Interviewer: A proline sits between a cysteine and a tyrosine, at the start of a helix in our target, mitochondrial glutaredoxin-2 from Podocopida. A three-helix minibinder of 71 residues is modelled against that site.

The target sequence is: MGTASSQLDPEVTEKVSRDVNDLISKHRVVIFAKNICPYCHMAKNVFIEMNEAYHWVDLSKRPDGREMQYFLADLTGQSTVPRVFVNGKCIGGGQETQELYKKGILQNLLNQS

The binder starts as: GEQEEALARERERLYPIFYELMKDGGQAEGDAFQDRMDEEAGFDEEAQMRMFAAFVMRMRRRYLRRRAAAQ

In silico complex, binder last:
């Protein structure tokens, strides 16, 4: 744990935590992404192919995007995008999403609440 | 609009190349590049695309040189 995280604005950090938790509880599928990111679009295309609604959060368009990515790293153990959540649980990035889809597992995860 | 369509065309051109490069062991460099892009381009999508295109083409040139040297 570094002192750099203690230098962050605590109000921004608390708001980001609340926003992330709200998003993943409100939406069946949330993709925390950057619009430039190829693996983010790989994840999105899986849900498009399945005709499954998804909530796309473009971190590159948010003033708090860096802080949100840091919080997601703490939450999931990985700092990269995409971070894909299904029914409130992180299933990984774009490659993991595609693998779960190919195996038929993603379909089962979408049906659990 | 016109800018979103141009960005989409660039993604269609560059993403297949990027995916092939990542299969050949470029993931660590891809991760490091993403951090650099975040710091330098910030929220500017055109700057992001320029940096991404340059990165992809540089990695592709390196990949091709390594393949030629191995043969």
């Amino acid at each position: 744990m570094g002192t750099a995280s203690s230098q962050l604005d605590p109000e921004v950090t608390e708001k980001v935590s609340r926003d992330v938790n709200d998003l993943i509880s409100k939406h069946r599928v949330v993709i925390f992404a950057k619009n430039i990111c190829p693996y983010c679009h790989m994840a999105k295309n899986v849900f498009i192919e399945m005709n499954e609604a998804y909530h796309w959060v473009d971190l590159s368009k948010r003033p708090d995007g860096r802080e949100m990515q840091y919080f997601l790293a703490d939450l999931t153990g990985q700092s990269t995008v995409p971070r894909v959540f299904v029914n409130g649980k992180c299933i990984g990035g774009g490659q993991e999403t595609q693998e779960l889809y190919k195996k038929g597992i993603l379909q089962n995860l979408l049906n659990q609440s | 609009g016109e800018q979103e369509e141009a960005l989409a065309r660039e993604r269609e051109r560059l993403y297949p190349i990027f995916y092939e490069l990542m299969k050949d062991g470029g993931q660590a460099e891809g991760d490091a590049f993403q951090d650099r892009m975040d710091e330098e381009a910030g929220f500017d999508e055109e700057a992001q695309m320029r940096m991404f295109a340059a990165f992809v083409m540089r990695m592709r040139r390196r990949y091709l040189r390594r393949r030629a040297a191995a043969q």

Designer: That proline is the target's Pro38, with Ile36, Tyr39, His41 and Met42 nearby. Every structure and binding effect here is computed by a model rather than measured. Mutations are all in the binder, and each mutant is built on the running best.

Interviewer: Is the E4W mutant predicted to bind more strongly or more weakly than the starting design?

Designer: More weakly. It has no reliable pose. Glu4, in the binder's first helix, has no steady contact to lose, so the contacts don't explain this.

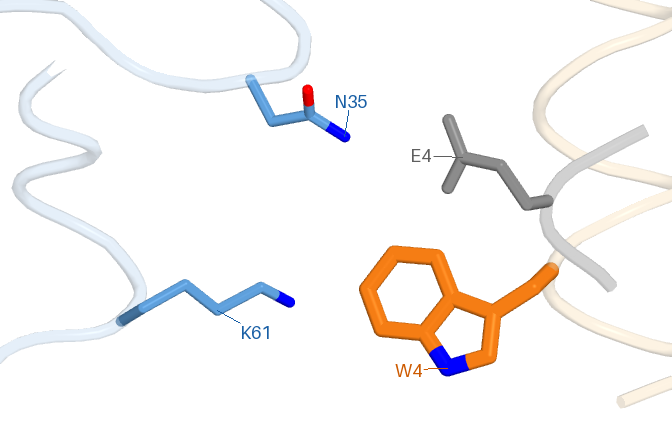
E4W near target Asn35 and Lys61, with the old side chain gray, the new one orange and target residues blue. These views use one predicted model apiece and draw its polar contacts as dashes; the text follows the consensus of the predictions, so the two can differ.

Interviewer: Would F18Y, F43S and F52Y together be expected to raise or lower binding?

Designer: Lower it sharply, and the model cannot place the mutant with confidence. Binder Phe18 lies against target Pro38 and Tyr39, and Phe52, in the third helix, against Ile36 and Pro38. Phe43, in a loop, covers target Ser60, Arg62 and Pro63. Hydroxyls may be costly on a nonpolar patch, but the three effects can't be separated.

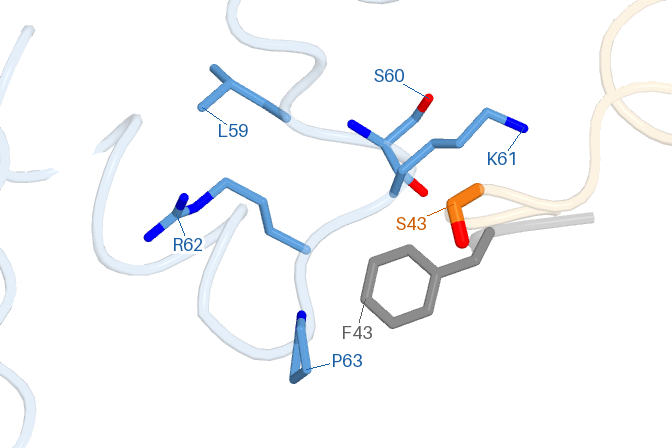
F43S, laid onto the earlier pose, beside target Ser60, Arg62 and Pro63.

Interviewer: Is G30Y predicted to bind less well?

Designer: No, far better, and it becomes the running best. Gly30, in the binder's second helix, offers no side chain, whereas tyrosine reaches target Pro38 and Tyr39. Aromatic rings pack well against proline, which probably helps, as may replacing a flexible glycine in a helix. Binder Gln27 and Asp31 also gain contacts with target Gln95 and Thr80.

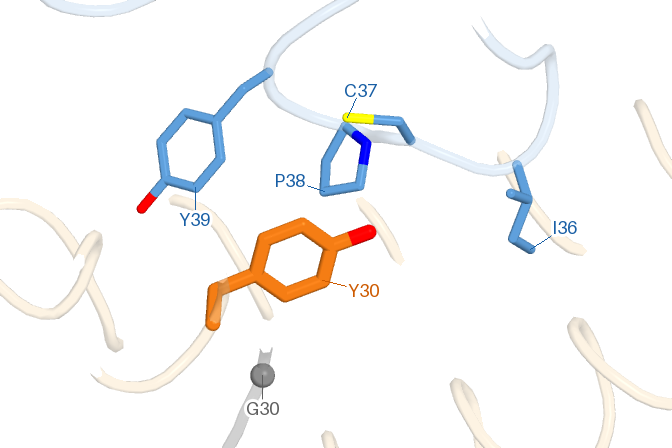
G30Y beside target Pro38 and Tyr39.

Interviewer: With Y19R, Q27E and F43E, is the modelled binding tighter or looser?

Designer: Much looser. Binder Tyr19, in the first helix, touches target Pro38 and Met42 and hydrogen-bonds to the proline's backbone; arginine keeps only Met42. Glu27 loses target Gln95 and merely grazes Tyr39, while Glu43 keeps just Ser60 from a broad patch. All three new charges come with lost packing.

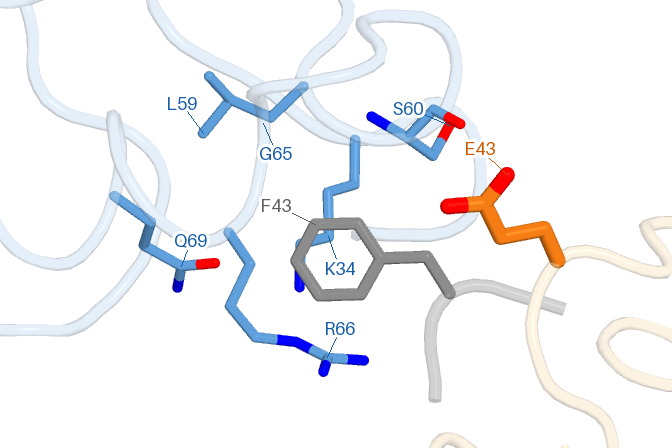
F43E near target Lys34, Leu59, Ser60 and Arg66.

Interviewer: Would R11T be expected to disrupt binding?

Designer: Yes, it is predicted to weaken it. Arg11, in the binder's first helix, rests on target His41. Threonine seems too short for that and only brushes Ile36. Binder Tyr30 also loses touch with target Pro38.

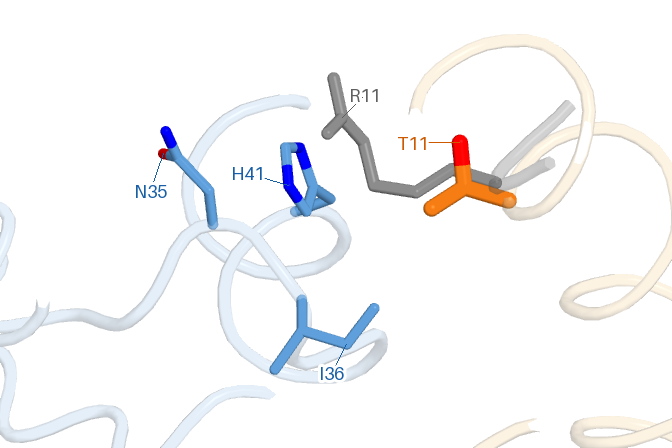
R11T near target Ile36 and His41.

Interviewer: Does Q34Y come out stronger or weaker in the model?

Designer: Neither; it is predicted about on par, so it isn't kept. Gln34, in the binder's second helix, contacts target Thr80 and hydrogen-bonds to the Val81 backbone. Tyrosine only skims target Lys34 and Val81, which suggests the glutamine's contacts are dispensable.

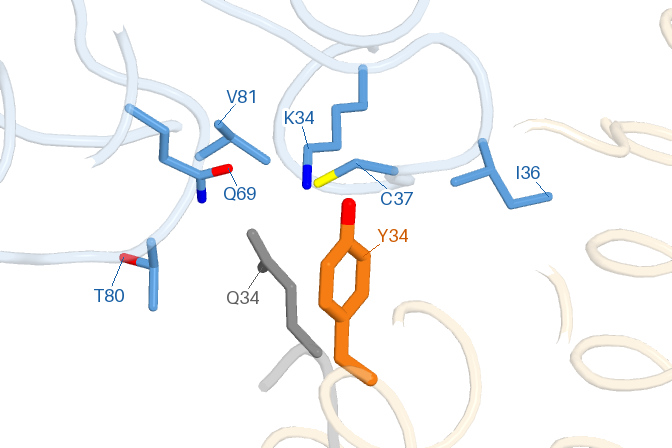
Q34Y near target Lys34, Thr80 and Val81.

Interviewer: Is F18M predicted to raise or lower binding?

Designer: Lower it a great deal, most likely. Binder Phe18 spans target Pro38 and Tyr39, but methionine holds only the proline. Both side chains are nonpolar, so the broad, flat ring appears to matter.

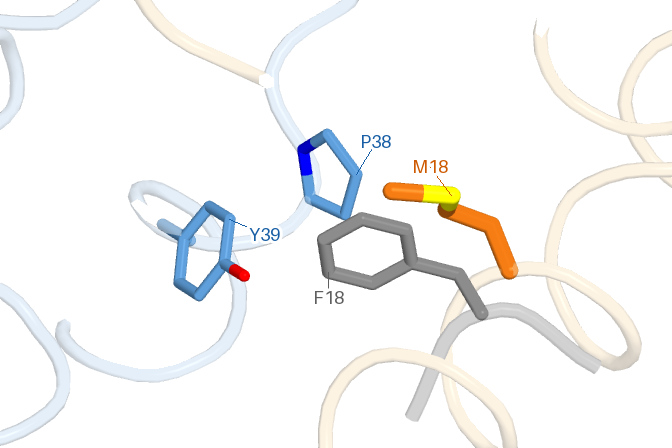
F18M beside target Pro38 and Tyr39.

Interviewer: Does Y30Q bind less well in the model?

Designer: Yes, far less well. Glutamine still reaches target Tyr39 but lets go of Pro38. Since it also suits a helix better than glycine, the tyrosine's advantage probably comes largely from its ring.

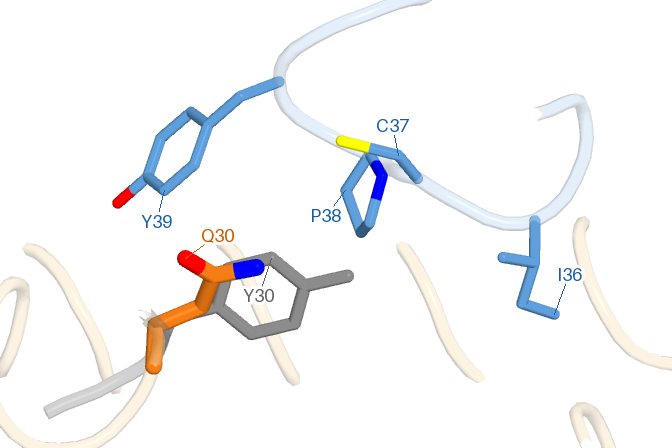
Y30Q beside target Pro38 and Tyr39.

Interviewer: Do R11T, G42D and Q48L tighten or loosen the computed binding?

Designer: They loosen it, by prediction. Binder position 11 again loses target His41, and Asp42, in the loop, drops the glycine's faint contact with target Arg66. Leu48, in the third helix, sits on target Ile36 as glutamine does. R11T is unfavorable alone, and its companions don't rescue it.

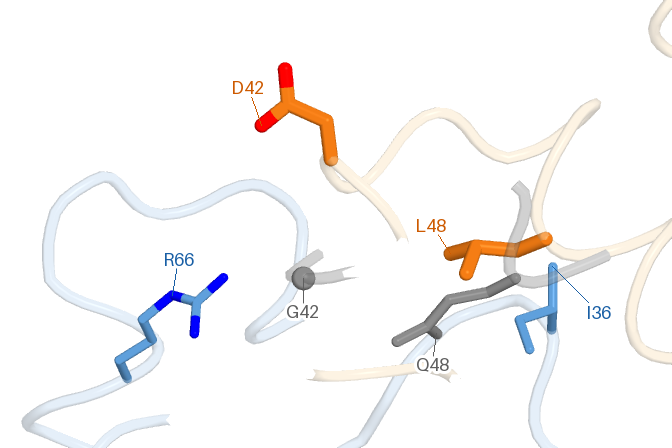
Q48L and G42D near target Ile36 and Arg66.

Interviewer: Would Y15L, G26D and D38T disturb the modelled binding?

Designer: Yes, the prediction is weaker. Leu15, in the binder's first helix, stays on target Pro38 and His41 but lacks the tyrosine's hydrogen bonds to the Asn35 and Ile36 backbone. Asp26, in a loop, loses a light touch on target Tyr39. Thr38, in the second helix, turns a salt bridge with target Lys34 into a hydrogen bond. Any of these could contribute.

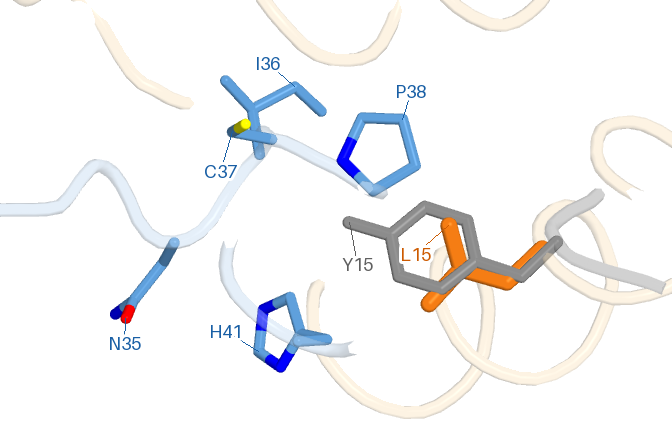
Y15L near target Asn35, Ile36, Pro38 and His41.

Interviewer: Is a mutant with F18E, Y19R and D38E expected to be stronger or weaker?

Designer: Predicted far weaker, with no dependable pose. Two binder rings that cover target Pro38 become charged side chains, which are costly to bury. That seems a likelier cause than D38E, which preserves the negative charge facing target Lys34.

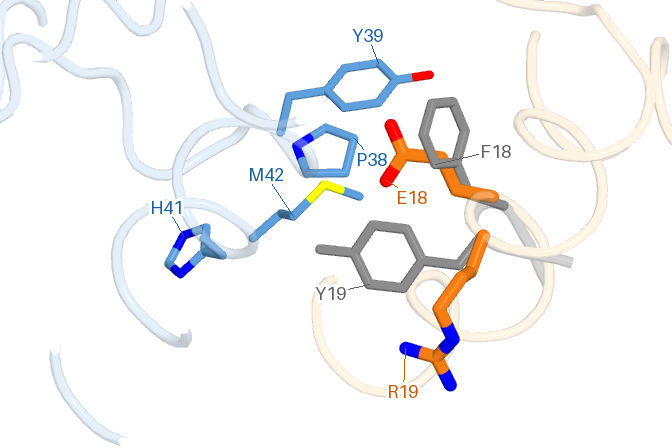
Y19R and F18E, laid onto the earlier pose, near target Pro38, Tyr39 and Met42.

Interviewer: Would Y15F, M22L and D38Q be expected to raise or lower binding?

Designer: Lower it steeply, according to the model. Binder Phe15 gives up the backbone hydrogen bonds but keeps target Pro38 and His41 and adds Cys37. Leu22, in the first helix, leans more firmly than methionine on target Tyr39, and Gln38 trades the salt bridge to target Lys34 for a hydrogen bond. Binder contacts with target Thr80 and Gln95 go too, but nothing clearly accounts for so large a drop.

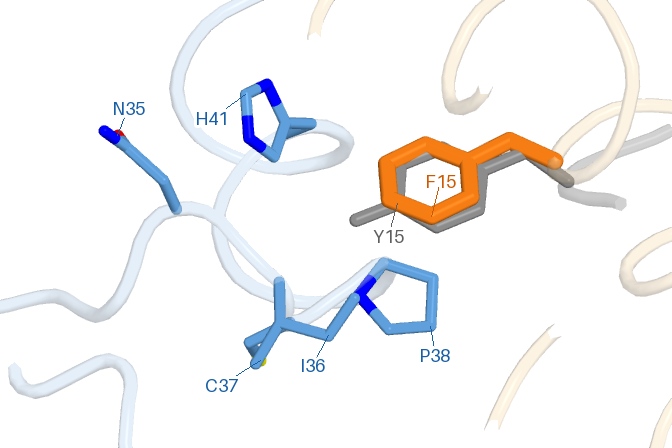
Y15F near target Cys37, Pro38 and His41.

Interviewer: With Y19T, Q27G and Q48F, is it predicted to bind less well?

Designer: Yes, much less well, and its placement is uncertain. Threonine removes a ring from target Pro38 and Met42, glycine removes a side chain from Tyr39 and Gln95, and phenylalanine adds bulk beside Ile36. Lost packing and crowding are both plausible.

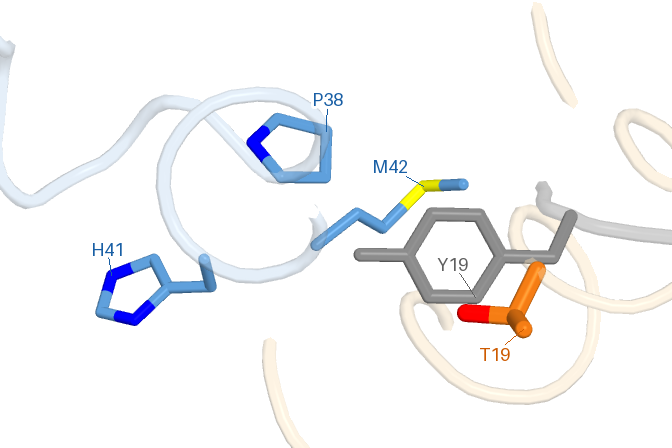
Y19T near target Pro38, His41 and Met42.

Interviewer: Do E4S, F18Y and Q34F make for tighter or looser predicted binding?

Designer: Far looser, as computed, and the binder shifts. Its Ser4 loses a faint contact with target Lys61, Tyr18 holds Pro38 without Tyr39, and Phe34 meets Ile36 instead of Thr80 and Val81. Binder Tyr30 slips off the proline as well. F18Y again appears in a poor mutant, though again in company.

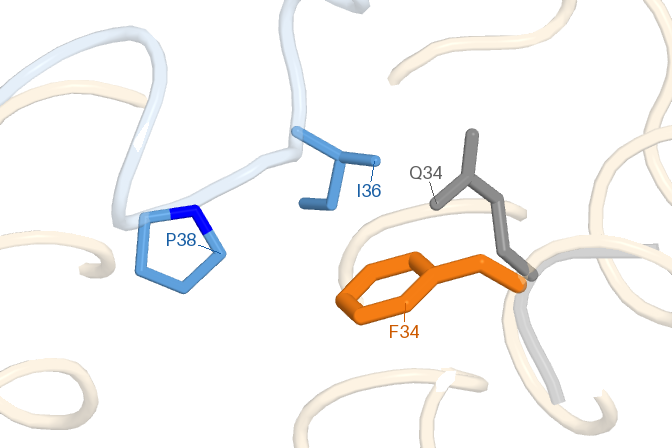
Q34F near target Ile36 and Pro38, with the old binder laid onto the new pose.

Interviewer: Would Y15F, Q27M and F43S be expected to disrupt binding?

Designer: No, they enhance predicted binding, and all three enter the running best. Binder Phe15 exchanges hydrogen bonds for packing across target Ile36, Cys37, Pro38 and His41. Met27 keeps target Tyr39 but leaves Gln95, and Ser43 gives up a broad patch, only grazing Ser60. Binder Tyr30 loses Pro38, while Met37 regains Ile36 and Glu45 its hydrogen bond to Asn35. No single mutation earns the credit, but Y15F and F43S, both seen in poor mutants, are evidently tolerable here.

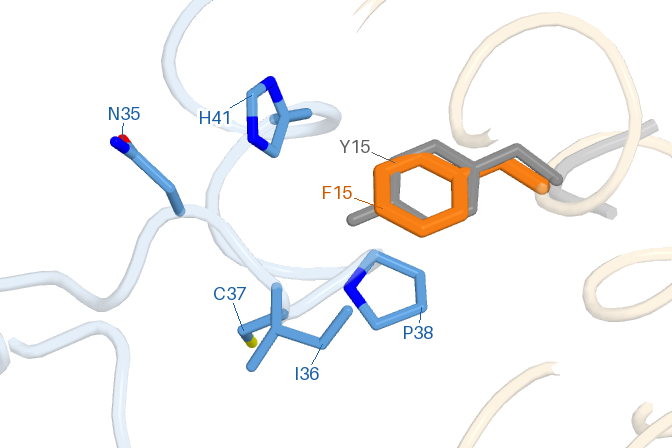
Y15F beside target Ile36, Cys37, Pro38 and His41.

Interviewer: Is the E4D, F18I and S43T mutant modelled as stronger or weaker than that?

Designer: Much weaker, by prediction. In the running best, binder Glu4 forms a salt bridge with target Lys61, which the shorter aspartate loses. Ile18 keeps target Pro38 but misses Tyr39, while Thr43 sits more firmly on Ser60. The echo of F18M makes position 18 a suspect.

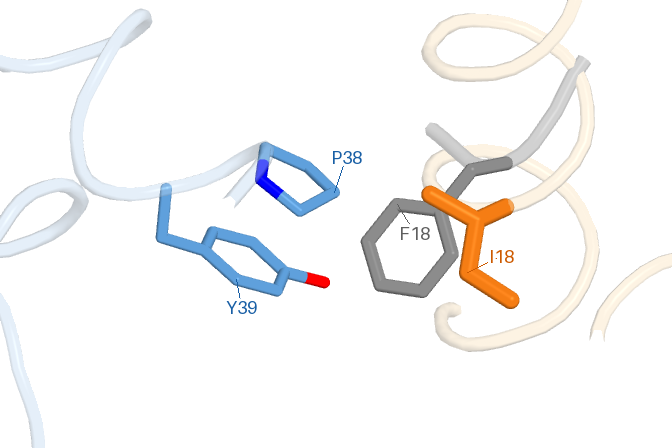
F18I beside target Pro38 and Tyr39.

Interviewer: Are M27K, D38A and F52M predicted to raise or lower binding?

Designer: Neither; they would likely leave it unchanged, so the running best stands. Binder Lys27 leaves target Tyr39 and Ala38 loses the salt bridge to Lys34, while Met52 covers Ile36 and Pro38 as phenylalanine does. Unless the effects cancel, neither lost contact is essential, and position 52 can do without a ring.

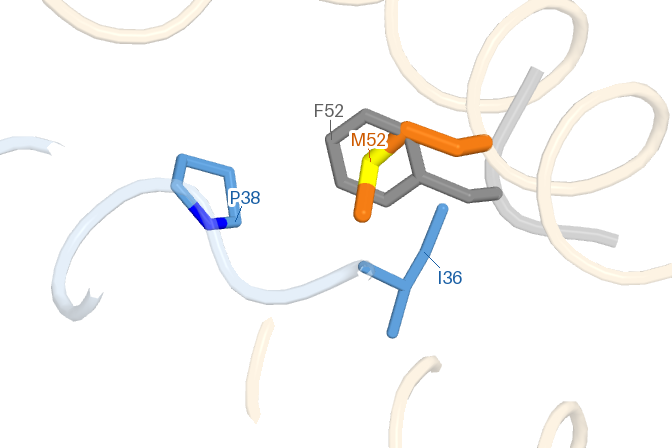
F52M beside target Ile36 and Pro38.

Interviewer: Is the mutant with F15H, M49H and F52H expected to bind less well?

Designer: Yes, far less well in the model, which finds no convincing pose. All three original side chains touch target Ile36, and the phenylalanines also touch Pro38. Histidine is a ring, but its polar nitrogens probably suit this oily surface poorly.

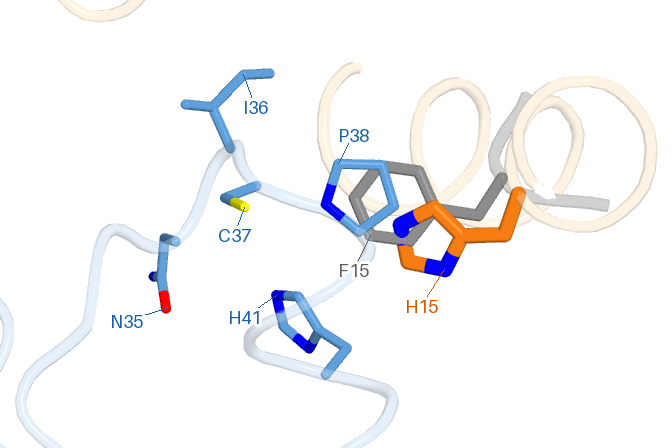
F15H near target Ile36, Cys37, Pro38 and His41.

Interviewer: With A8K, Y19F and Q34M, is the computed binding tighter or looser?

Designer: Predicted tighter, and all three carry forward. Binder Phe19 loses the hydrogen bond to the target's Pro38 backbone, but keeps packing on Pro38 and Met42 and adds Tyr39. Met34 lightly meets target Cys37 and Val81, where glutamine no longer has steady contact. Position 8, in the first helix, has no lasting contact either way. Binder Tyr30 also regains the proline. Fuller nonpolar coverage may explain the gain, though no mutation is isolated.

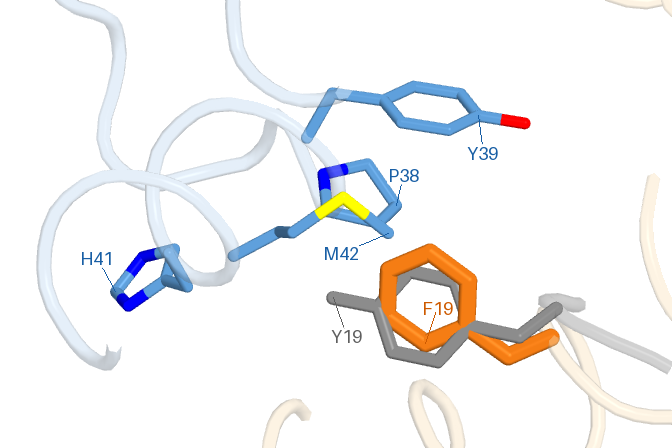
Y19F beside target Pro38, Tyr39 and Met42.

Interviewer: Which design is best overall?

Designer: That one, carrying A8K, Y15F, Y19F, Q27M, G30Y, Q34M and F43S. It is predicted to bind far better than the start, with a confidently modelled interface.

Its sequence is: GEQEEALKRERERLFPIFFELMKDGGMAEYDAFMDRMDEEAGSDEEAQMRMFAAFVMRMRRRYLRRRAAAQ

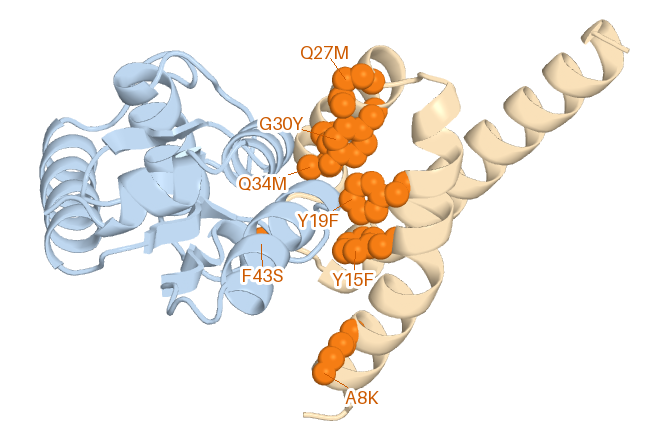
The final complex, with the target pale blue, the binder pale orange and side chains that differ from the start as orange spheres.

Interviewer: What does this target want from a binder?

Designer: The predictions favor a nonpolar, largely aromatic cup around target Pro38 and Tyr39. Binder Phe18 and Tyr30 have the clearest support, since replacing either alone is very costly. Phe15 and Phe19 extend the cup to target His41 and Met42 and manage without hydroxyls, while position 11 prefers a long arginine reaching His41. Binder Met37, Gln48, Met49 and Phe52 surround target Ile36, with methionine apparently acceptable at 52.

The edges look more forgiving: binder positions 27, 34 and 43 can vary, and the salt bridge from Asp38 to target Lys34 seems optional. The predictions argue against giving up the rings at 18 and 30, shortening Arg11, or bringing charges or histidines into the nonpolar cup.